# A helical minibinder against NrdI

The starting design is a 91-residue minibinder that rests its first and third helices against NrdI, the class Ib ribonucleoside-diphosphate reductase assembly flavoprotein from Lactobacillales. All structures and outcomes here are computed predictions, and none is a laboratory measurement.

Target sequence: MKILYLSISGNTRAFAKHIAEYAENQHADNPEMPGISLKEIHENSPFEKESEPFFTFVPTYLDGGNGLDNGDTEILTETLREYLEYEENHTLCLGVVGSGNKNFNNQYCLTAKQYARKFGFPFLADYELRGTPTDVANVYAILAKTFSAYNAK

Starting binder: SDAERRARLRRRLNFLREMLARGLGGLREMRDHVENIDREQLEELIRRAEAMLRATSDPNLSQEAMQQYIEQIAQLVDEIAQFLKEQRAKQ

Predicted starting complex, target first:
């Protein structure tokens, strides 16, 4: 499985590394459990047309709004959205995983939900901040199930 | 242009400064109302948040400095959020 992610504070990068390590361990114990490869998208990344299905991980940064209407404007994460627009890359995305801080109430993971709505791929999972080992296992299971269902088509 | 890049960086920096100010408010509220907390780490986070807000109030920051502060503020905001989560879980 492939994950494209963007990280502002390092939390998304840390979670991505943890789930990739978890996937490596799962695959070593059972070759039918898929591994994970990572691709970080940052402001200086070359825009490339993807050739394989992938999942995307995005943190939540919104300027304005209250989470209830169209006032919630994306900030800091625009490069990932632009990468997904580039050469229709979003058509290879099997879904999005969001991260956020529940102290922001209605805006929790709203960027990922905005991506899901904009591009038509599902919002699959969420975790807070850096996540927990339980979050890693749960998200892996969701990704592996989604990937298996895609491959059965 | 250079002016457009500088304006974009200033908007992002100001956004993160507002997030940091909210986190600082949360730390101060916890300090005032919660007894079972790691007071040493809490006071350190407050000091770091206050110092960062002072450093980033400089109108003459270079673009490179603004980029570095954006990353540093985002990291500090997350450290504060994680601390508050952990302390609340101990209650």
């Amino acid at each position: 499985m492939k994950i494209l992610y963007l990280s502002i504070s390092g939390n998304t990068r840390a979670f991505a590394k943890h789930i990739a390590e978890y996937a490596e361990n799962q695959h070593a114990d059972n070759p039918e459990m898929p591994g994970i490869s990572l691709k970080e998208i940052h402001e200086n990344s070359p825009f490339e047309k993807e050739s394989e299905p992938f999942f995307t991980f995005v943190p939540t940064y919104l300027d304005g709004g209250n989470g209830l209407d169209n006032g919630d404007t994306e900030i800091l994460t625009e490069t990932l959205r632009e990468y997904l627009e580039y050469e229709e890359n979003h058509t290879l995305c099997l879904g999005v995983v969001g991260s956020g801080n529940k102290n922001f109430n209605n805006q929790y993971c709203l960027t990922a939900k905005q991506y899901a709505r904009k591009f038509g791929f599902p919002f699959l999972a969420d975790y807070e901040l850096r996540g927990t080992p339980t979050d890693v296992a749960n998200v892996y299971a969701i990704l592996a199930k989604t990937f298996s269902a895609y491959n059965a088509k | 242009s250079d002016a457009e890049r500088r304006a974009r960086l200033r908007r992002r920096l100001n956004f993160l400064r507002e997030m940091l100010a909210r986190g600082l408010g949360g730390l101060r509220e916890m300090r005032d109302h919660v007894e079972n907390i790691d007071r040493e780490q809490l006071e350190e986070l407050i000091r770091r948040a206050e110092a960062m807000l002072r450093a980033t109030s400089d109108p003459n920051l270079s673009q490179e400095a603004m980029q570095q502060y954006i990353e540093q503020i985002a990291q500090l905001v997350d450290e504060i959020a994680q601390f508050l989560k952990e302390q609340r879980a101990k209650q």

On binder helix 1, R12, F15, L16 and M19 cover a largely hydrophobic patch of target loops that includes Y61, L62, I75 and L76. Helix 3 runs from A74, beside target I8 and S9, to K85, beside target E128. Each variant is made from the best design so far, the incumbent, and compared with it.

## The hydrophobic patch and the S9 loop

The first swap is F15H. Binder F15, on helix 1, lies against target Y61, L62, D63, I75 and L76. With F15H in place, the binder is predicted to underperform the incumbent by a wide margin. No reliable bound arrangement emerges, so there are no new contacts to read. Histidine is probably too small and polar to replace phenylalanine in this patch.

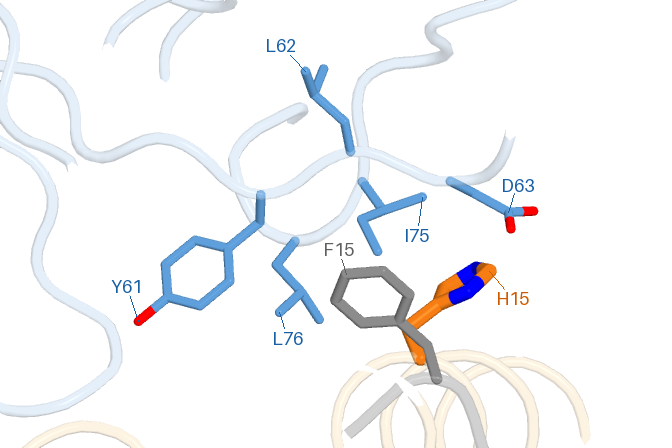
F15H beside target Y61, L62, D63, I75 and L76, with the old side chain gray, the new one orange and target residues blue. The close-ups each come from a single predicted structure, whose polar contacts are dashed; the discussion ignores those that don't recur across predictions.

The next variant combines F15L with D78F and K85P on helix 3. Binder F15 covers the patch, D78 hydrogen-bonds to target S9 and N11, and K85 forms a salt bridge with target E128. The result for predicted binding is a loss relative to the incumbent, and the binder's placement is uncertain. A missing ring, lost hydrogen bonds or proline's disruption of the helix could each contribute.

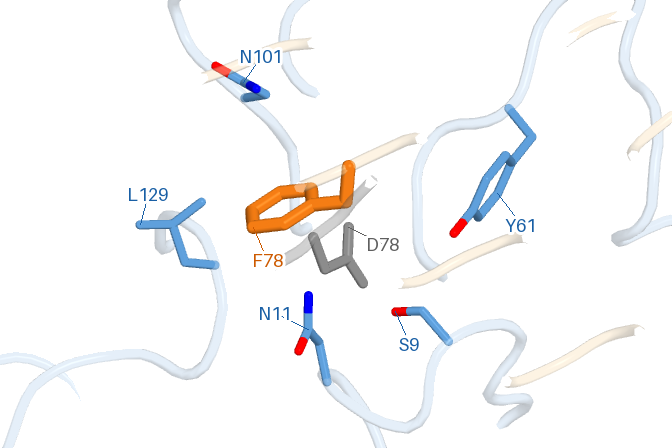
D78F with target S9, N11, Y61, N101 and L129.

F15Y and D78Y put tyrosine both on the patch and at the binder's contact with target S9 and N11. As for this pair, the binder ends up binding worse in the prediction, with no dependable pose. The added hydroxyl at 15 may be awkward to bury, or the ring at 78 too bulky, but the two effects cannot be separated.

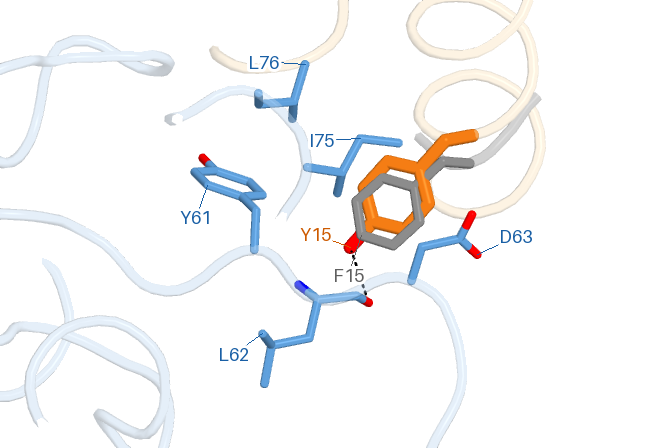
F15Y with target Y61, L62, D63, I75 and L76.

A74D replaces a helix 3 methyl group that nestles against target I8 and S9. If the binder carries this swap, it is expected to bind far less strongly. Its position on the target is unresolved. Aspartate plausibly crowds a close fit and brings a charge next to the target's nonpolar I8.

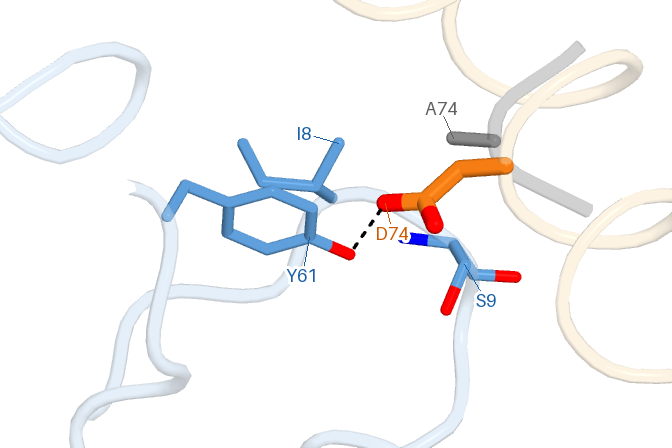
A74D with target I8, S9 and Y61.

## Polar contacts and their neighbors

R12L alters a helix 1 arginine that lies along target I75 and L76 and forms a salt bridge with target E78. With leucine in place, the modelled binder falls far short of the incumbent and finds no convincing pose. Leucine might suit the hydrophobic neighbors, but it offers the target's carboxylate no polar partner, which may explain the loss.

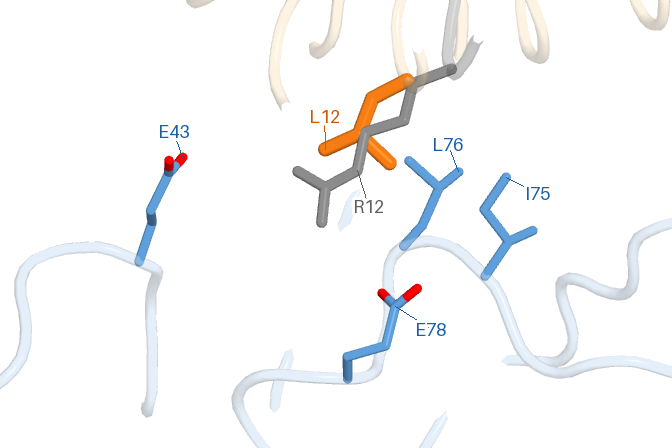
R12L with target E43, I75, L76 and E78.

D78H changes only the binder aspartate that hydrogen-bonds to target S9 and N11. Computed binding shows a loss against the incumbent, and the new contacts cannot be assigned. All three variants with a ring at 78 have fared worse, suggesting a preference for a compact polar group, though only this one isolates the position.

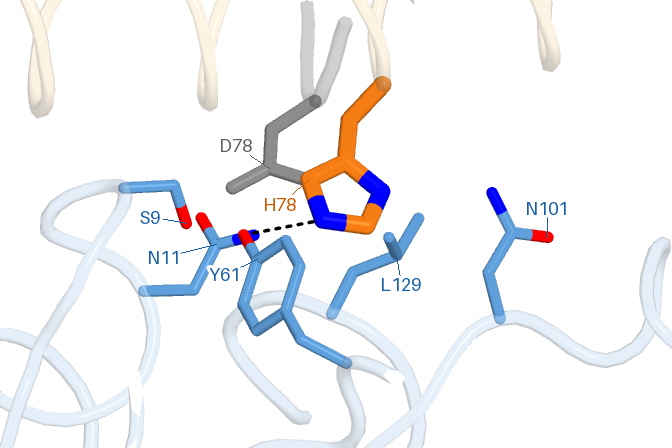
D78H with target S9, N11, Y61, N101 and L129.

K85M puts methionine where the binder's lysine pairs with target E128. Here the binder ends up with about the same predicted binding as before. M85 rests against target E128 and L129, so new packing may offset the missing salt bridge. The swap is not carried forward.

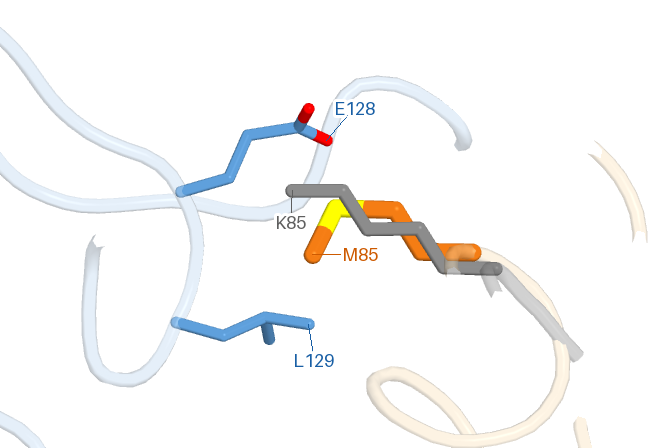
K85M with target E128 and L129.

F15L now appears alone, replacing the ring that spans target Y61, L62, D63, I75 and L76. Edited this way, the binder is predicted to bind less strongly, and its docking is uncertain. Leucine costs less than histidine did, which suggests that hydrophobicity matters here and that phenylalanine's broad face adds something more.

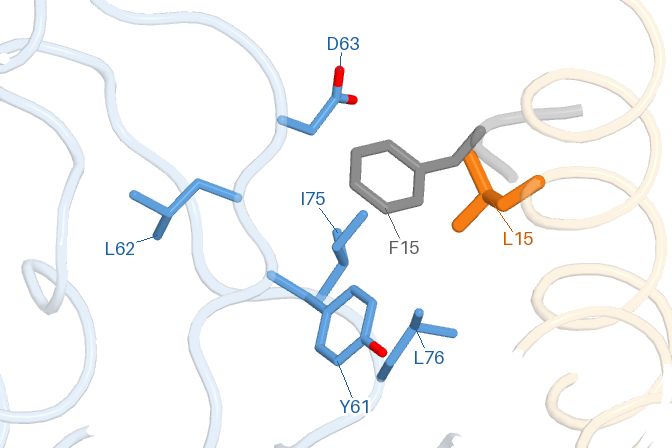
F15L with target Y61, L62, D63, I75 and L76.

R22K, Q75S and A81M come together. Binder R22, on helix 1, grazes target F104, while on helix 3 Q75 meets target S9 and A81 meets target L129. With all three in place, the binder roughly matches the incumbent in the prediction.

K22 makes no lasting contact, S75 still meets target S9, and M81 brushes target N101 and N103. Binder E71 gains a salt bridge to target R13, while binder R12 and D78 lose some packing. These changes may cancel, and the starting design remains the incumbent.

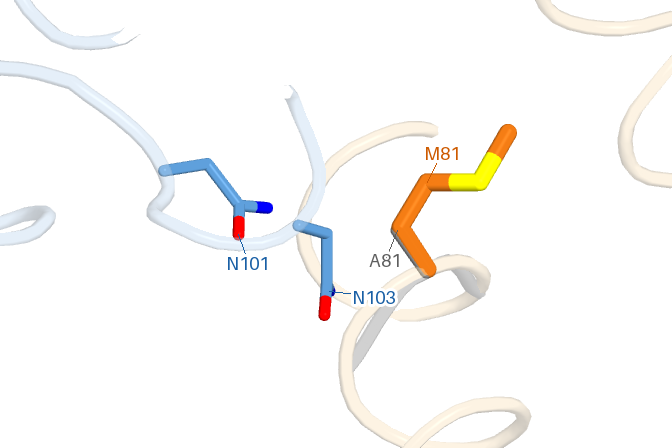
A81M with target N101 and N103, the old binder laid onto the new pose.

## Around target L76 and E78

R12Q puts glutamine in place of the arginine that contacts target I75, L76 and E78. The result for predicted binding is a large gain over the incumbent, and R12Q is carried forward.

Q12 keeps the packing against target L76 and hydrogen-bonds to target E78, and binder R8 gains a salt bridge to target E82. On helix 3, D78 and A81 lose packing contacts. Taken with R12L, this suggests that position 12 needs a polar partner for target E78 but does not need a charge. The shorter side chain may also let helix 1 settle more favorably.

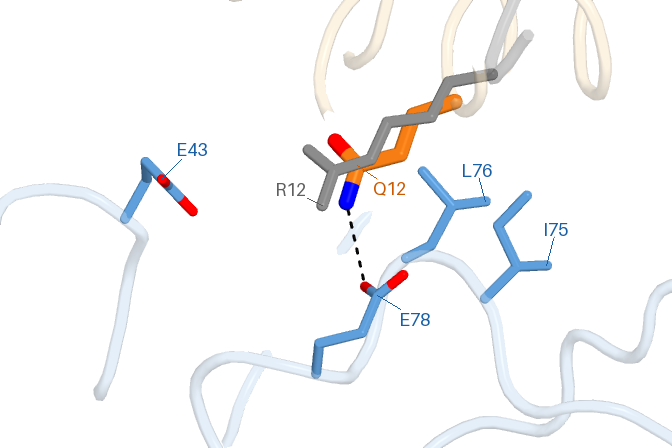
R12Q with target E43, I75, L76 and E78.

The next variant carries R8Y, E71Q and A74G. Binder R8 lies against target E78 and pairs with target E82, binder E71 skims target I8 and R13, and binder A74 fits against target I8 and S9. As for this trio, the binder ends up binding far worse in the prediction, with no trustworthy placement. Tyrosine cannot keep the salt bridge, and glycine removes a packing methyl and tends to loosen helices, but no single swap can be blamed.

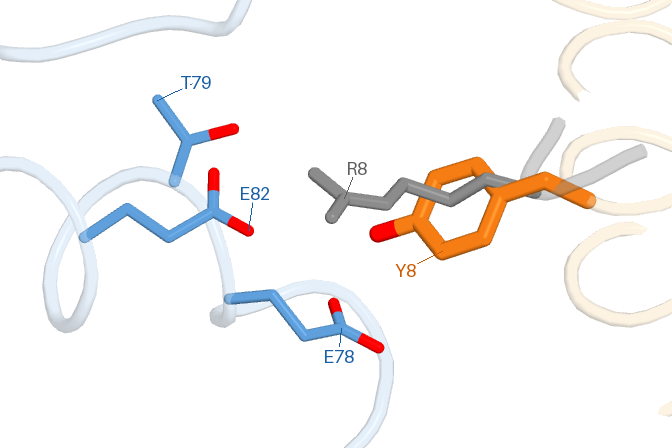
R8Y with target E78, T79 and E82.

L16Q changes the helix 1 leucine that leans on target L76. If the binder takes this swap, it is expected to bind less strongly. Q16 still touches target L76, and binder Q12 adds contact with target I75, so the contacts alone do not explain the loss. One possibility is the cost of partly burying a polar amide.

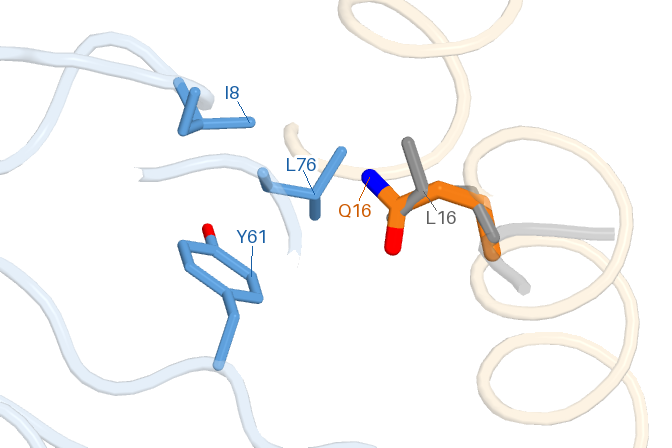
L16Q with target I8, Y61 and L76.

L16N tries a shorter amide at the same contact with target L76. With asparagine in place, the binder is predicted to underperform the incumbent badly, and no clear pose remains. Asparagine has less reach than glutamine and suits helices less well, which could add to the cost of polarity. L16 stays.

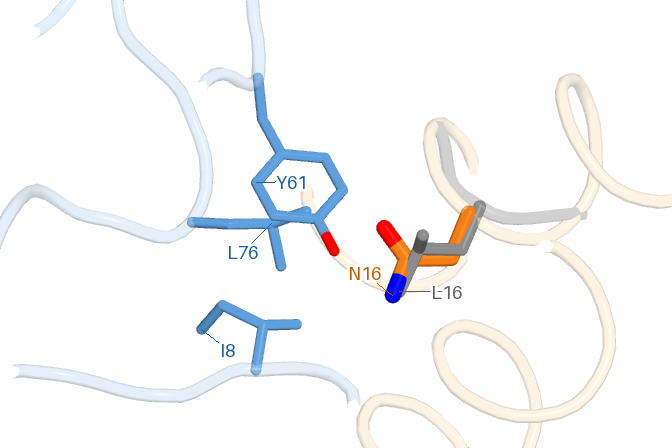
L16N with target I8, Y61 and L76, the variant laid onto the earlier design's pose.

## The acidic sites at target E43 and E128

I70R and K85R both sit on helix 3, where I70 makes only glancing contact with target L76 and K85 pairs with target E128. Computed binding shows a gain over the incumbent, and both swaps are kept.

R70 packs against target L76 and forms a salt bridge with target E43, while R85 preserves the bridge to target E128. Binder Q67 now touches target E43, and binder E71 pairs with target R13. Arginine's hydrocarbon stem and charged tip seem suited to the mixed surface near position 70, although neither swap is tested alone.

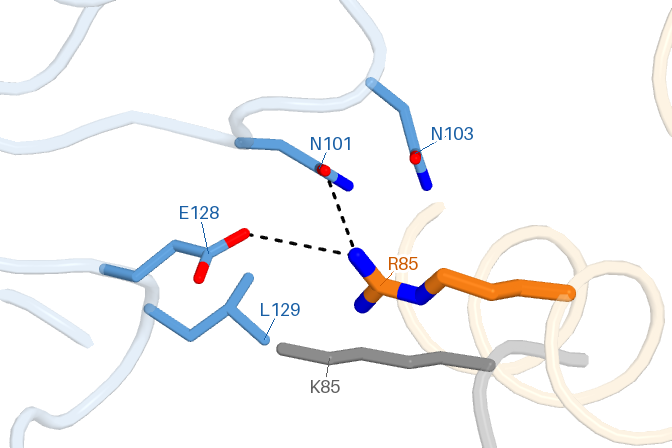
K85R with target N101, N103, E128 and L129.

E4V, R5L and G25A change three helix 1 residues, none of which holds a steady contact with the target. As for these swaps, the binder ends up binding better in the prediction and becomes the incumbent. L5 now rests against target E43, while V4 and A25 still lack stable contacts. The added packing may help, as may alanine's greater helix preference compared with glycine, but the credit cannot be divided.

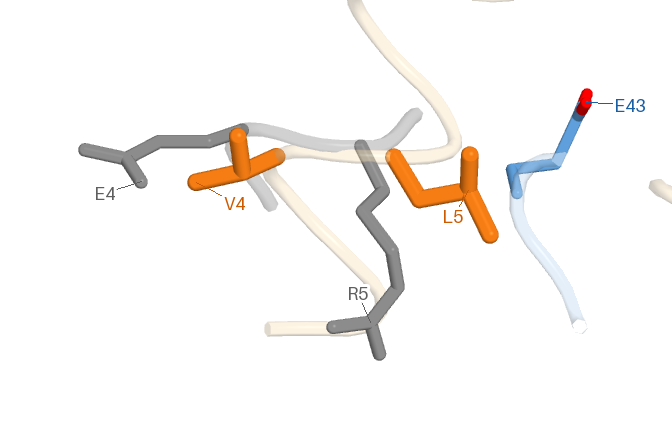
R5L and E4V with target E43.

## The interface as a whole

The best design carries E4V, R5L, R12Q, G25A, I70R and K85R. It is predicted to bind far better than the start, with a confidently modelled interface.

Final binder: SDAVLRARLRRQLNFLREMLARGLAGLREMRDHVENIDREQLEELIRRAEAMLRATSDPNLSQEAMQQYREQIAQLVDEIAQFLREQRAKQ

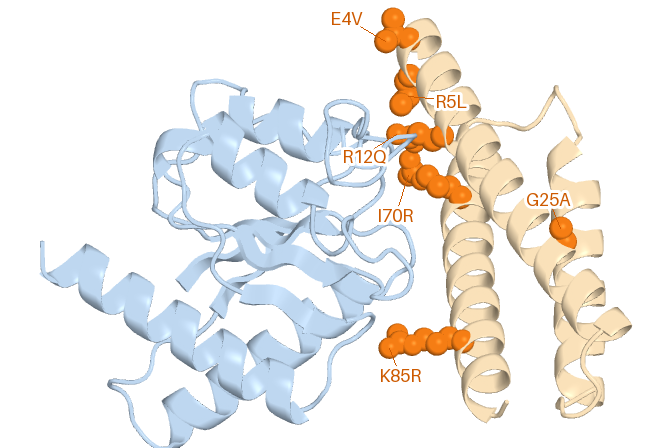
The whole final complex, with the target pale blue, the binder pale orange and side chains that differ from the start as orange spheres.

The predictions favor a hydrophobic center on the binder: phenylalanine at 15 against target L62, D63, I75 and L76, leucine at 16 against target L76, and a small alanine at 74 against target I8 and S9.

Around that center they favor polar partners. Binder Q12 hydrogen-bonds to target E78, binder D78 to target N11, binder Q75 to the backbone of target S9, and binder Q67 to target E43. Binder arginines at 8, 70 and 85 pair with target E82, E43 and E128 respectively, and binder E71 pairs with target R13. Position 85 also tolerates methionine, and the swaps at 4, 5, 25, 70 and 85 are supported only in the groups in which they were tried.

The predictions argue against histidine or leucine at binder position 15, polar amides at 16, aspartate at 74, a ring at 78, and a purely hydrophobic side chain such as leucine at 12.